# Tuning a nanobody against a bacterial DUF2958 protein

The starting design is a 114-residue nanobody, modelled against a bacterial DUF2958 domain-containing protein.

Target sequence: MKLMTKELEKRFAEVGDQSQSSNPLIIAKFFAPSHSATWYATELDVENSICFGYVTGLAFDEWGTFSITELESLQLPFGLHVERDRFFKEIRFKELIKEQDIDLEHY

Starting nanobody: QVQLVESGGGLVQVGGSLRLSCVVSGSIFDKRPMGWYRQAPGKRREMVADITENGRAFYAGSVKGRFTISRDNAKKTSYLQMNNVKPEDTGVYYCRLASILSYWGQGTQVTVSS

A model of the two together, with the target as the first chain:
Amino acid sequence: MKLMTKELEKRFAEVGDQSQSSNPLIIAKFFAPSHSATWYATELDVENSICFGYVTGLAFDEWGTFSITELESLQLPFGLHVERDRFFKEIRFKELIKEQDIDLEHY
Amino acid sequence: QVQLVESGGGLVQVGGSLRLSCVVSGSIFDKRPMGWYRQAPGKRREMVADITENGRAFYAGSVKGRFTISRDNAKKTSYLQMNNVKPEDTGVYYCRLASILSYWGQGTQVTVSS
């Protein structure tokens, strides 16, 4: 399953380098339907199909790089795959963390 | 089997410099980002720097302008140049070779003395 689109590539390019921001814009969200793992992307290296972002729901919630190609190749139980959240609206990282805390409290 | 071996840790005075190295051995190196993470006692592990195969680097805000990550793909090696070190840079530094679950080294201790 392809996780990256031409529209997303353009949007990552428009936003550009966010390395100087303490509150970067999250442009895309990828998730594993059968697991808690979620990849929030802030920057894209198109040539290597590598994102930089914030990863939650694995051993640790932490910043780092991750491979779009590797995510696309994952085979999850019951034939599931990592998906792009097609209804995701761009959000600043600090707002995302605040929203997740509020959402977790309501569940 | 993949092994990552860090070196270059030790004692350094505040304001000083130190260079860490990480050598990857085994058959799985190509086209993977490499990174450096650190953990101080009683704190969570945190990303310090990441670098892609073709050299694009990402830094934690706390180290921008002071630390530089680089790599030598022919030597399967990643470097972390630590300049103007501060007491809060003290911790165990781990090398990472990126994957879904990643490969990690054993860590090298960096201690910043006042």
């Amino acid at each position: 399953m392809k996780l990256m689109t031409k529209e997303l590539e353009k949007r990552f390019a428009e936003v550009g380098d966010q390395s100087q921001s303490s509150n970067p814009l999250i442009i895309a969200k990828f998730f594993a339907p059968s697991h808690s793992a979620t990849w929030y992307a802030t920057e894209l290296d198109v040539e290597n199909s590598i994102c930089f972002g914030y990863v939650t729901g694995l051993a640790f919630d932490e910043w780092g790089t991750f491979s779009i190609t590797e995510l696309e190749s994952l085979q999850l139980p019951f034939g599931l795959h990592v998906e792009r959240d097609r209804f995701f609206k761009e959000i600043r990282f600090k707002e995302l963390i605040k929203e997740q805390d509020i959402d977790l409290e309501h569940y | 089997q993949v092994q990552l071996v860090e070196s270059g840790g030790g004692l350094v005075q505040v304001g000083g410099s130190l260079r860490l190295s990480c050598v990857v051995s085994g058959s799985i190196f190509d086209k993977r980002p490499m990174g450096w993470y650190r953990q101080a006692p009683g704190k969570r592990r945190e990303m310090v720097a990441d670098i892609t195969e073709n050299g694009r680097a990402f830094y934690a805000g706390s180290v921008k302008g002071r630390f530089t990550i680089s790599r030598d793909n022919a030597k399967k090696t990643s470097y972390l140049q630590m300049n103007n070190v501060k007491p809060e840079d003290t911790g165990v530094y781990y090398c990472r070779l990126a994957s879904i679950l990643s490969y990690w080294g054993q860590g090298t201790q960096v201690t910043v003395s006042s």

Every structure and outcome here comes from a structural model, so the effects are likely but remain unverified by experiment. Residues are numbered sequentially along each chain, without an antibody numbering scheme.

The nanobody sits against an acidic surface. Its CDR2 covers the target's strands around E43, I50, F52 and T65 and reaches helical E47 and N48. CDR1 and CDR3 meet at the target's E70, on another helix, while framework residues Y37, R45 and M47 lie against the target's F52, F60, E62 and W63.

Each candidate makes substitutions in the nanobody and is compared with the incumbent, the best design so far.

## 1. What does R32E/D50S/A98K do?

In CDR1, R32 forms a salt bridge with the target's E70. D50 in CDR2 hydrogen-bonds to the target's T65, which A98 in CDR3 only grazes. The candidate is a much poorer predicted binder, with no reliable pose. Putting a negative charge beside E70 is a plausible cause, though the substitutions cannot be judged separately.

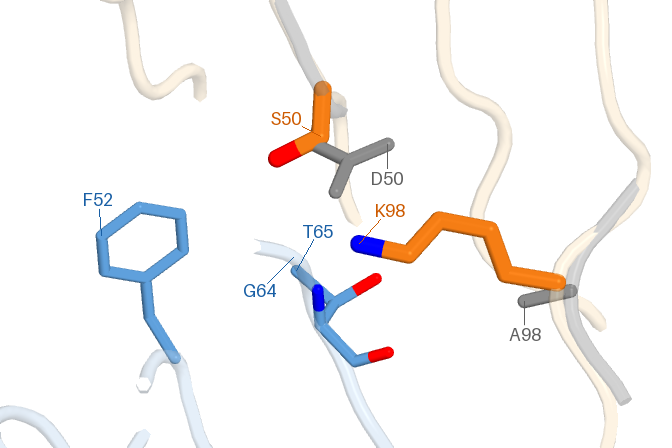
D50S and A98K, laid onto the earlier pose near F52, G64 and T65, with old side chains gray, new ones orange and target residues blue. Each close-up shows one of several predicted models, with close polar atoms joined by dashes; the description keeps to bonds found in a majority of the models.

## 2. How does S99H fare?

S99, in CDR3, hydrogen-bonds to the target's E70. Histidine makes a much poorer predicted binder, and the model cannot place it confidently. The ring may be too bulky for a spot that suits a small hydroxyl.

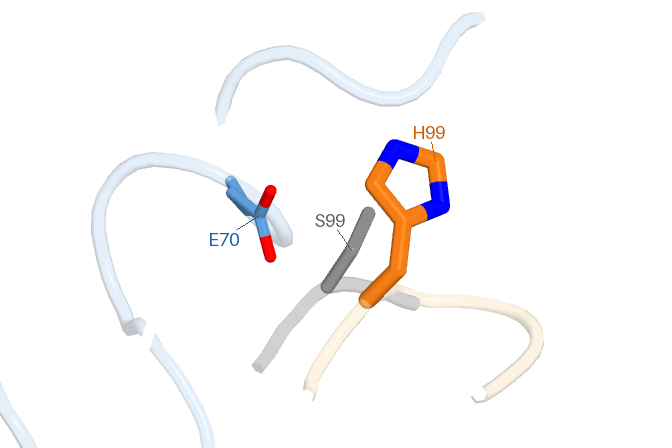
S99H beside the target's E70.

## 3. What comes of I100M?

I100, also in CDR3, rests against the target's E70 and L74, and its backbone hydrogen-bonds to E70. The result is a much poorer predicted binder without a dependable pose. Methionine is hydrophobic too, but its flexible, unbranched chain may not hold the loop as isoleucine does.

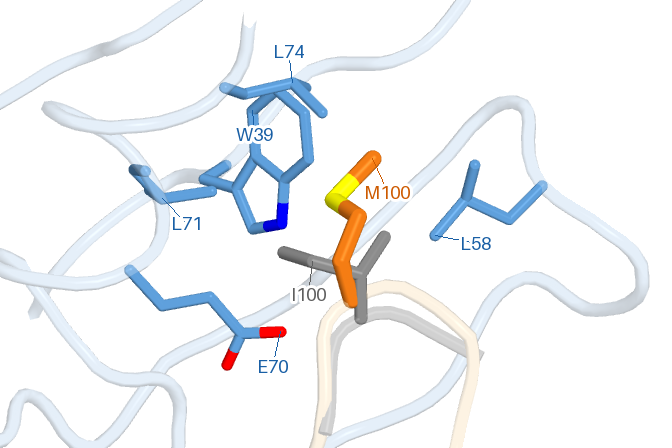
I100M among the target's W39, L58, E70, L71 and L74.

## 4. And R32I/D50E/N54L?

R32 pairs with the target's E70, D50 bonds to T65, and N54 in CDR2 hydrogen-bonds to E47 and N48. This candidate is a much poorer predicted binder, and its placement is uncertain. Isoleucine and leucine cannot make those polar side-chain contacts, and glutamate may overreach T65; any of these could be responsible.

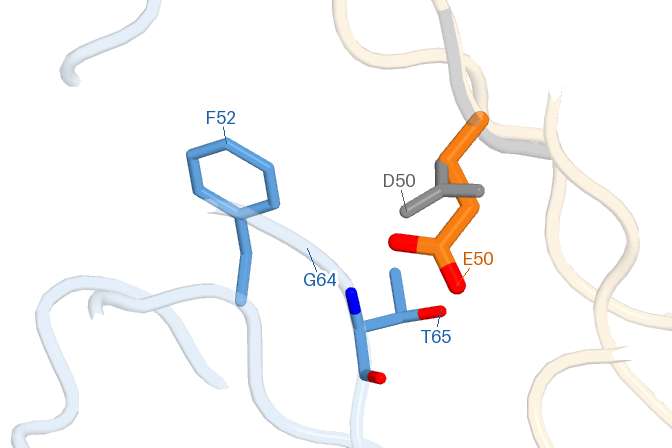
D50E, laid onto the earlier pose near the target's F52, G64 and T65.

## 5. What happens with N54T?

Here N54, the hydrogen-bond partner of the target's E47 and N48, changes alone. Threonine gives a better predicted binder and becomes the incumbent. T54 keeps the bond to N48 but loses the one to E47, and I100 slips away from the target's L74. The contacts do not explain the gain.

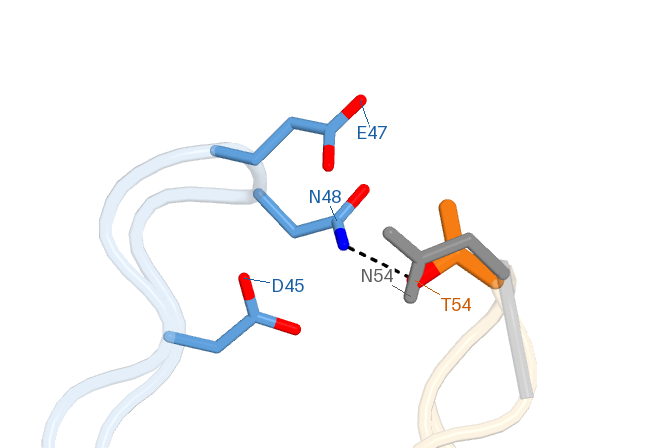
N54T near the target's D45, E47 and N48.

## 6. Where does P33D/T52P/L101Y lead?

P33 in CDR1 lies against the target's I50 and T65, T52 in CDR2 touches I50, and L101 in CDR3 just brushes L58. Together the substitutions yield a much poorer predicted binder with no settled pose. An aspartate next to hydrophobic I50 could be costly, as could a proline constraining CDR2 at position 52.

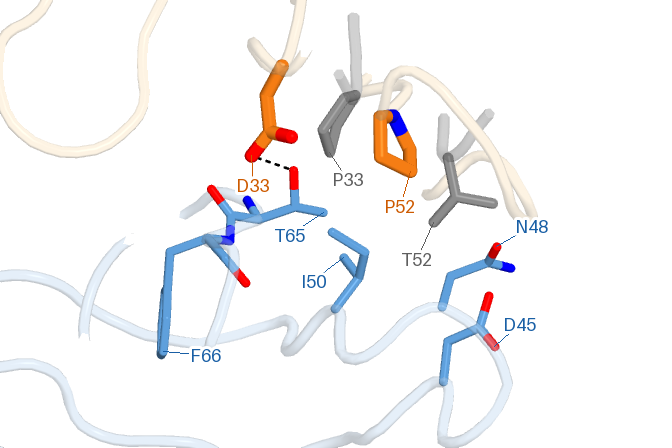
P33D and T52P by the target's D45, N48, I50, T65 and F66.

## 7. What about T52A/R56N/I100P?

T52 touches the target's I50. R56, in CDR2, forms a salt bridge with E43 and bonds to the backbone of L44, while I100 holds E70. The candidate is a much poorer predicted binder and docks unconvincingly. Asparagine lacks arginine's charge, and proline has no backbone NH to offer E70, so several losses may add up.

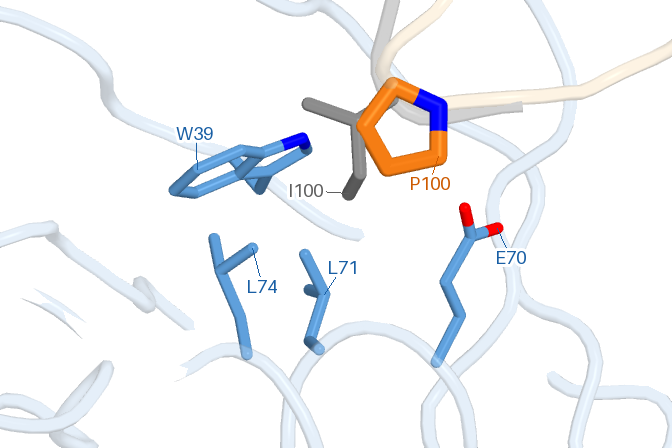
I100P, laid onto the earlier pose near the target's W39, E70, L71 and L74.

## 8. How does R32F/F58L/R96A compare?

R32 pairs with the target's E70, F58 in CDR2 covers E43, F52 and T65, and R96 in CDR3 bonds to the T65 backbone. A much poorer predicted binder results, lacking a trustworthy pose. Removing positive charges that face an acidic target probably hurts, though the lost ring at 58 could matter as much.

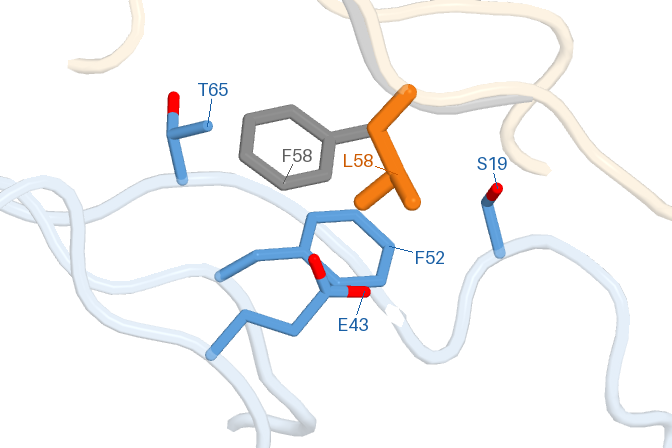
F58L, laid onto the earlier pose near the target's S19, E43, F52 and T65.

## 9. What is the effect of D50T/T52Q/R96H?

D50 and R96 both hydrogen-bond to the target's T65, and T52 leans on I50. This is a much poorer predicted binder, which the model struggles to position. The new residues are all polar, but their different lengths may misalign the bonds around T65.

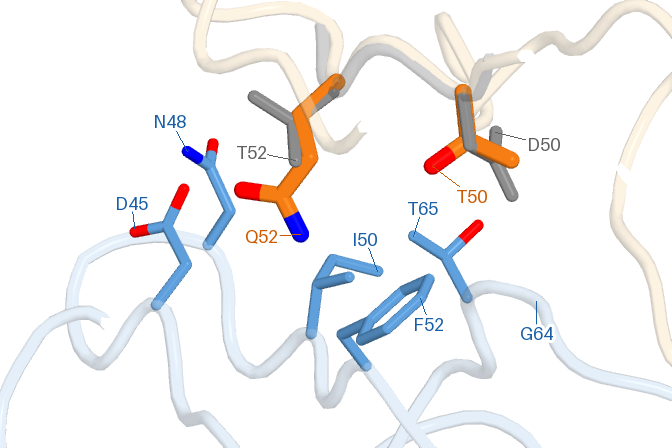
T52Q and D50T, laid onto the earlier pose near the target's D45, N48, I50, F52, G64 and T65.

## 10. What does D50N do?

D50 sits against the target's T65, bonding to both its backbone and its side chain. The neutral amide makes a poorer predicted binder. N50 keeps those contacts, and the nanobody's W104 now meets the target's E62, so the contacts leave the decline unexplained.

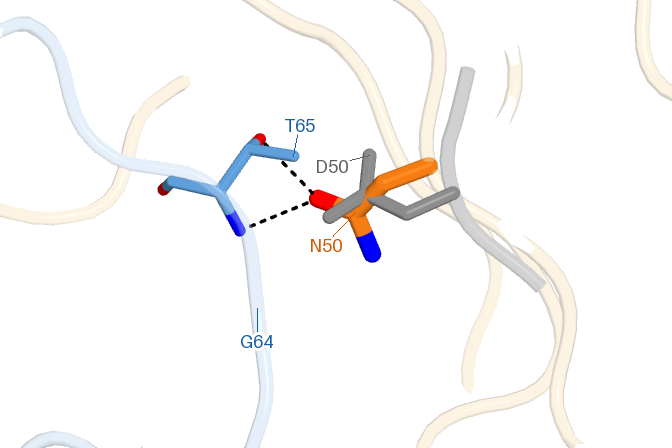
D50N beside the target's G64 and T65.

## 11. How does S99G fare?

S99 offers its hydroxyl to the target's E70. With glycine, the candidate is a poorer predicted binder. G99 hardly reaches E70, suggesting that the hydrogen bond matters, although a looser loop could also contribute.

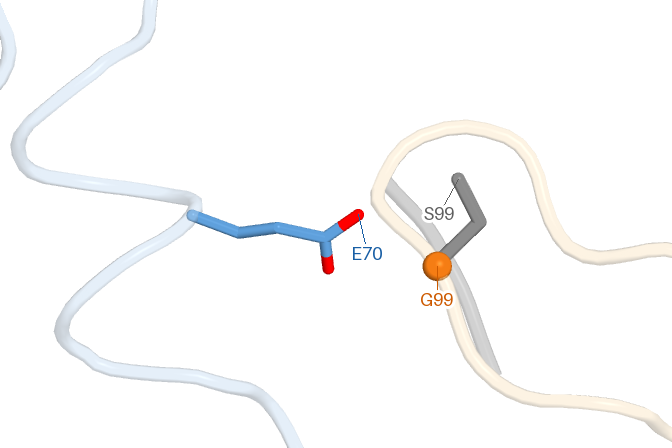
S99G next to the target's E70.

## 12. What comes of E53P?

E53, in CDR2, makes only glancing contact with the target's N48. The candidate is a better predicted binder and takes over as incumbent, carrying N54T with it. P53 nestles against the target's I50, and the nanobody's T52 gains a hydrogen bond to D45. Proline probably helps by adding nonpolar contact, steadying the loop and removing a negative charge near an acidic patch.

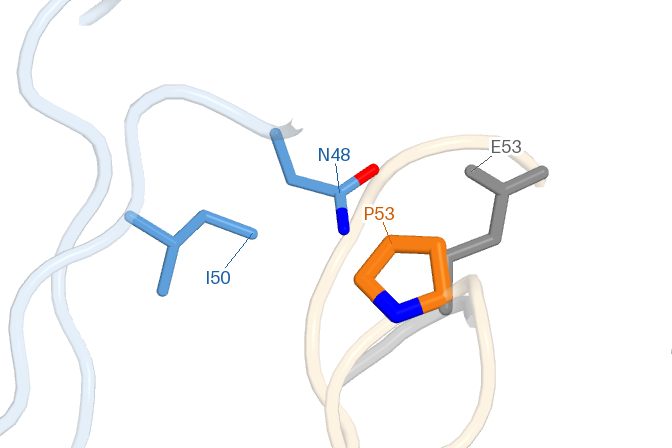
E53P near the target's N48 and I50.

## 13. What does S99G do alongside P53?

In the new incumbent, S99 still hydrogen-bonds to the target's E70. Glycine again gives a poorer predicted binder, with only faint contact to E70. The change in CDR2 apparently does not make the hydroxyl dispensable.

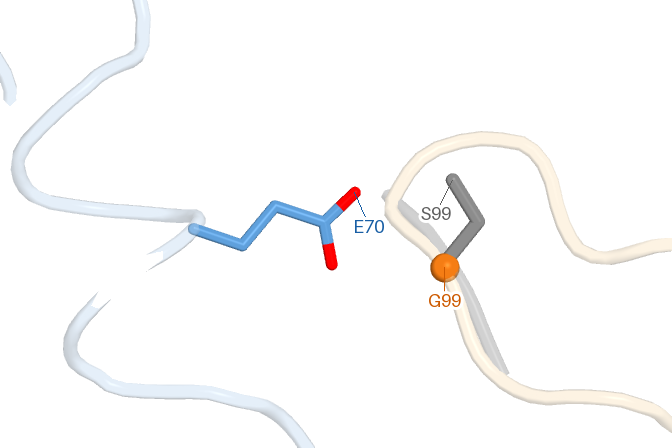
S99G and the target's E70.

## 14. What happens with I100L?

In this incumbent, I100 lies against the target's E70 and L74 and keeps its backbone bond to E70. Its isomer is a poorer predicted binder. L100 retains that bond and the L74 contact but no longer presses against E70. Taken with the methionine result, this suggests that isoleucine's branch close to the backbone matters.

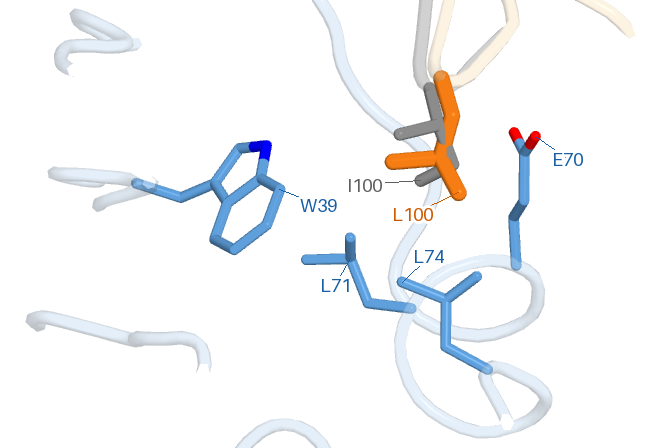
I100L among the target's W39, E70, L71 and L74.

## 15. And R32Q?

This time R32, the salt-bridge partner of the target's E70, changes alone. Glutamine produces a poorer predicted binder. Q32 makes no lasting contact with the target, so arginine's charge and reach both seem useful.

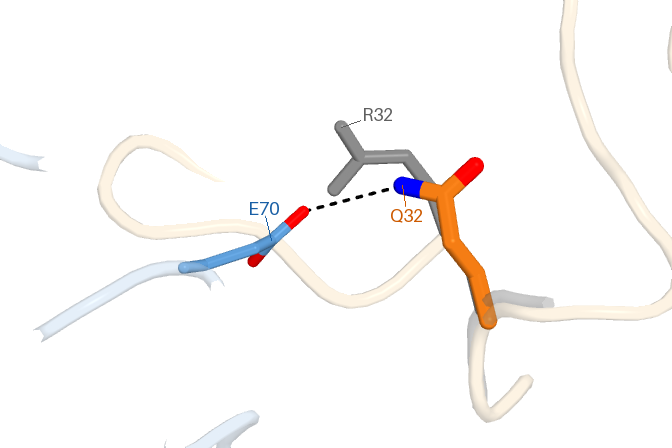
R32Q near the target's E70.

## 16. Where does D30S/P33A/D50N lead?

D30 in CDR1 has no stable target contact, P33 touches the target's I50 and T65, and D50 bonds to T65. The combination is a better predicted binder and becomes the incumbent.

S30 stays clear of the target, A33 keeps T65 but gives up I50, and N50 preserves the T65 contacts. Nearby, the nanobody's T52 and R56 settle against D45, and T54 against E47. Less negative charge and a smaller residue at 33 may let CDR2 sit closer. No substitution can take sole credit, and D50N alone was unfavorable in an earlier incumbent.

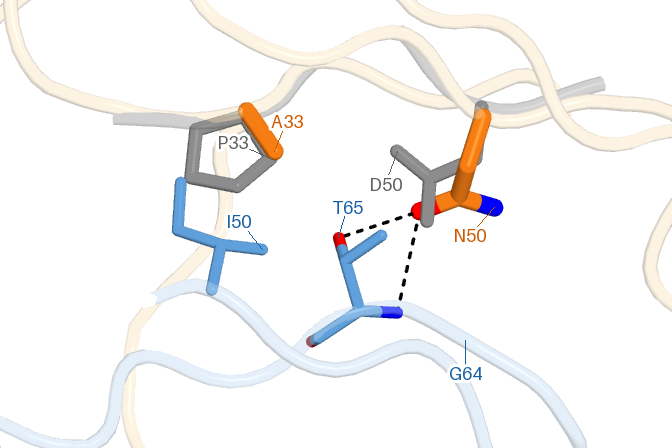
D50N and P33A by the target's I50, G64 and T65.

## 17. What is the effect of F58S?

The ring of F58 spans the target's E43, F52 and T65. Serine leaves a much poorer predicted binder, with no credible pose. So small a side chain probably leaves this strand surface uncovered.

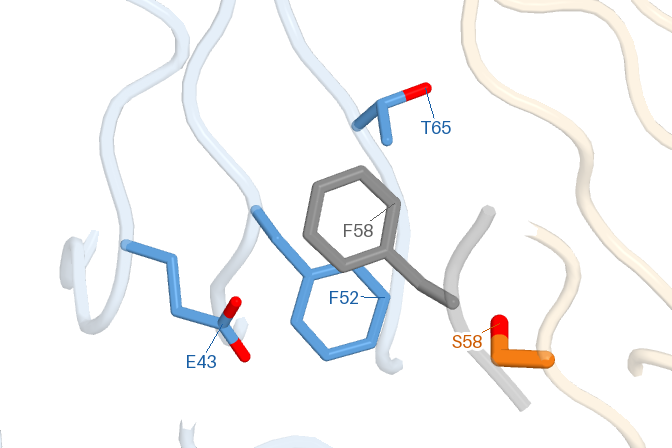
F58S facing the target's E43, F52 and T65.

## 18. How does P53D compare?

P53 now rests against both N48 and I50 of the target. The aspartate candidate is a much poorer predicted binder. D53 only skims N48, while T54 loses its contact with E47 and R56 its contact with D45. As with the original glutamate, an acid here seems to suit the nearby acidic patch less well than proline.

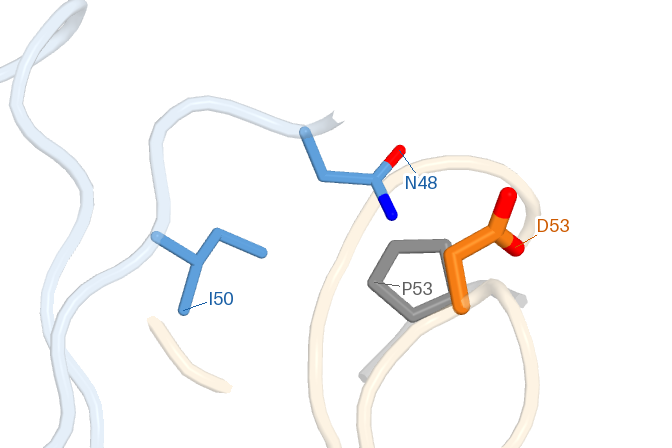
P53D near the target's N48 and I50.

## 19. What about F58T?

Threonine replaces the F58 ring that covers the target's E43, F52 and T65. It gives a much poorer predicted binder that the model cannot seat with confidence. Its extra methyl, compared with serine, is probably no substitute for a broad aromatic face.

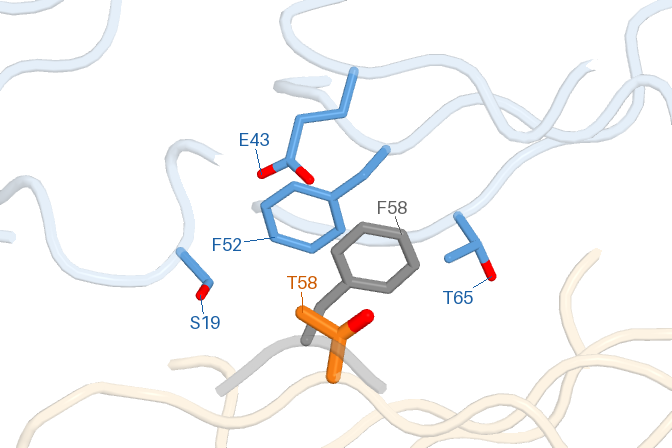
F58T near the target's S19, E43, F52 and T65.

## The resulting design

The best design overall is candidate 16, carrying D30S/P33A/D50N/E53P/N54T. It is a much better predicted binder than the start, and its modelled interface is confident.

Final nanobody: QVQLVESGGGLVQVGGSLRLSCVVSGSIFSKRAMGWYRQAPGKRREMVANITPTGRAFYAGSVKGRFTISRDNAKKTSYLQMNNVKPEDTGVYYCRLASILSYWGQGTQVTVSS

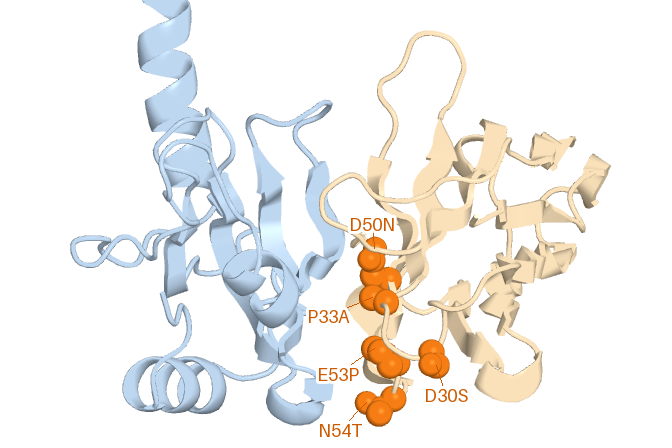
The final complex, with the target pale blue, the nanobody pale orange and side chains that differ from the start as orange spheres.

## What this target wants

Around the target's E70, the predictions favor a long, positive arginine at nanobody position 32, a small hydroxyl at 99, and isoleucine at 100, which also meets L71 and L74 in the final design. Over the target's F52 and T65, they favor an aromatic ring at 58. Near N48 and I50, they favor proline at 53 and threonine at 54.

Hydrogen bonds to T65 come from positions 50 and 96, with asparagine at 50 favored only in the company of S30 and A33. R56 pairs with the target's E43, and framework Y37, R45 and M47 maintain their contacts, though neither these nor R96 is tested alone.

The predictions argue against an acid at 53, a small polar residue at 58, glutamine at 32, and histidine or glycine at 99. Even leucine or methionine at 100 lowers predicted binding, and every candidate that changes several established polar contacts at once fares much worse.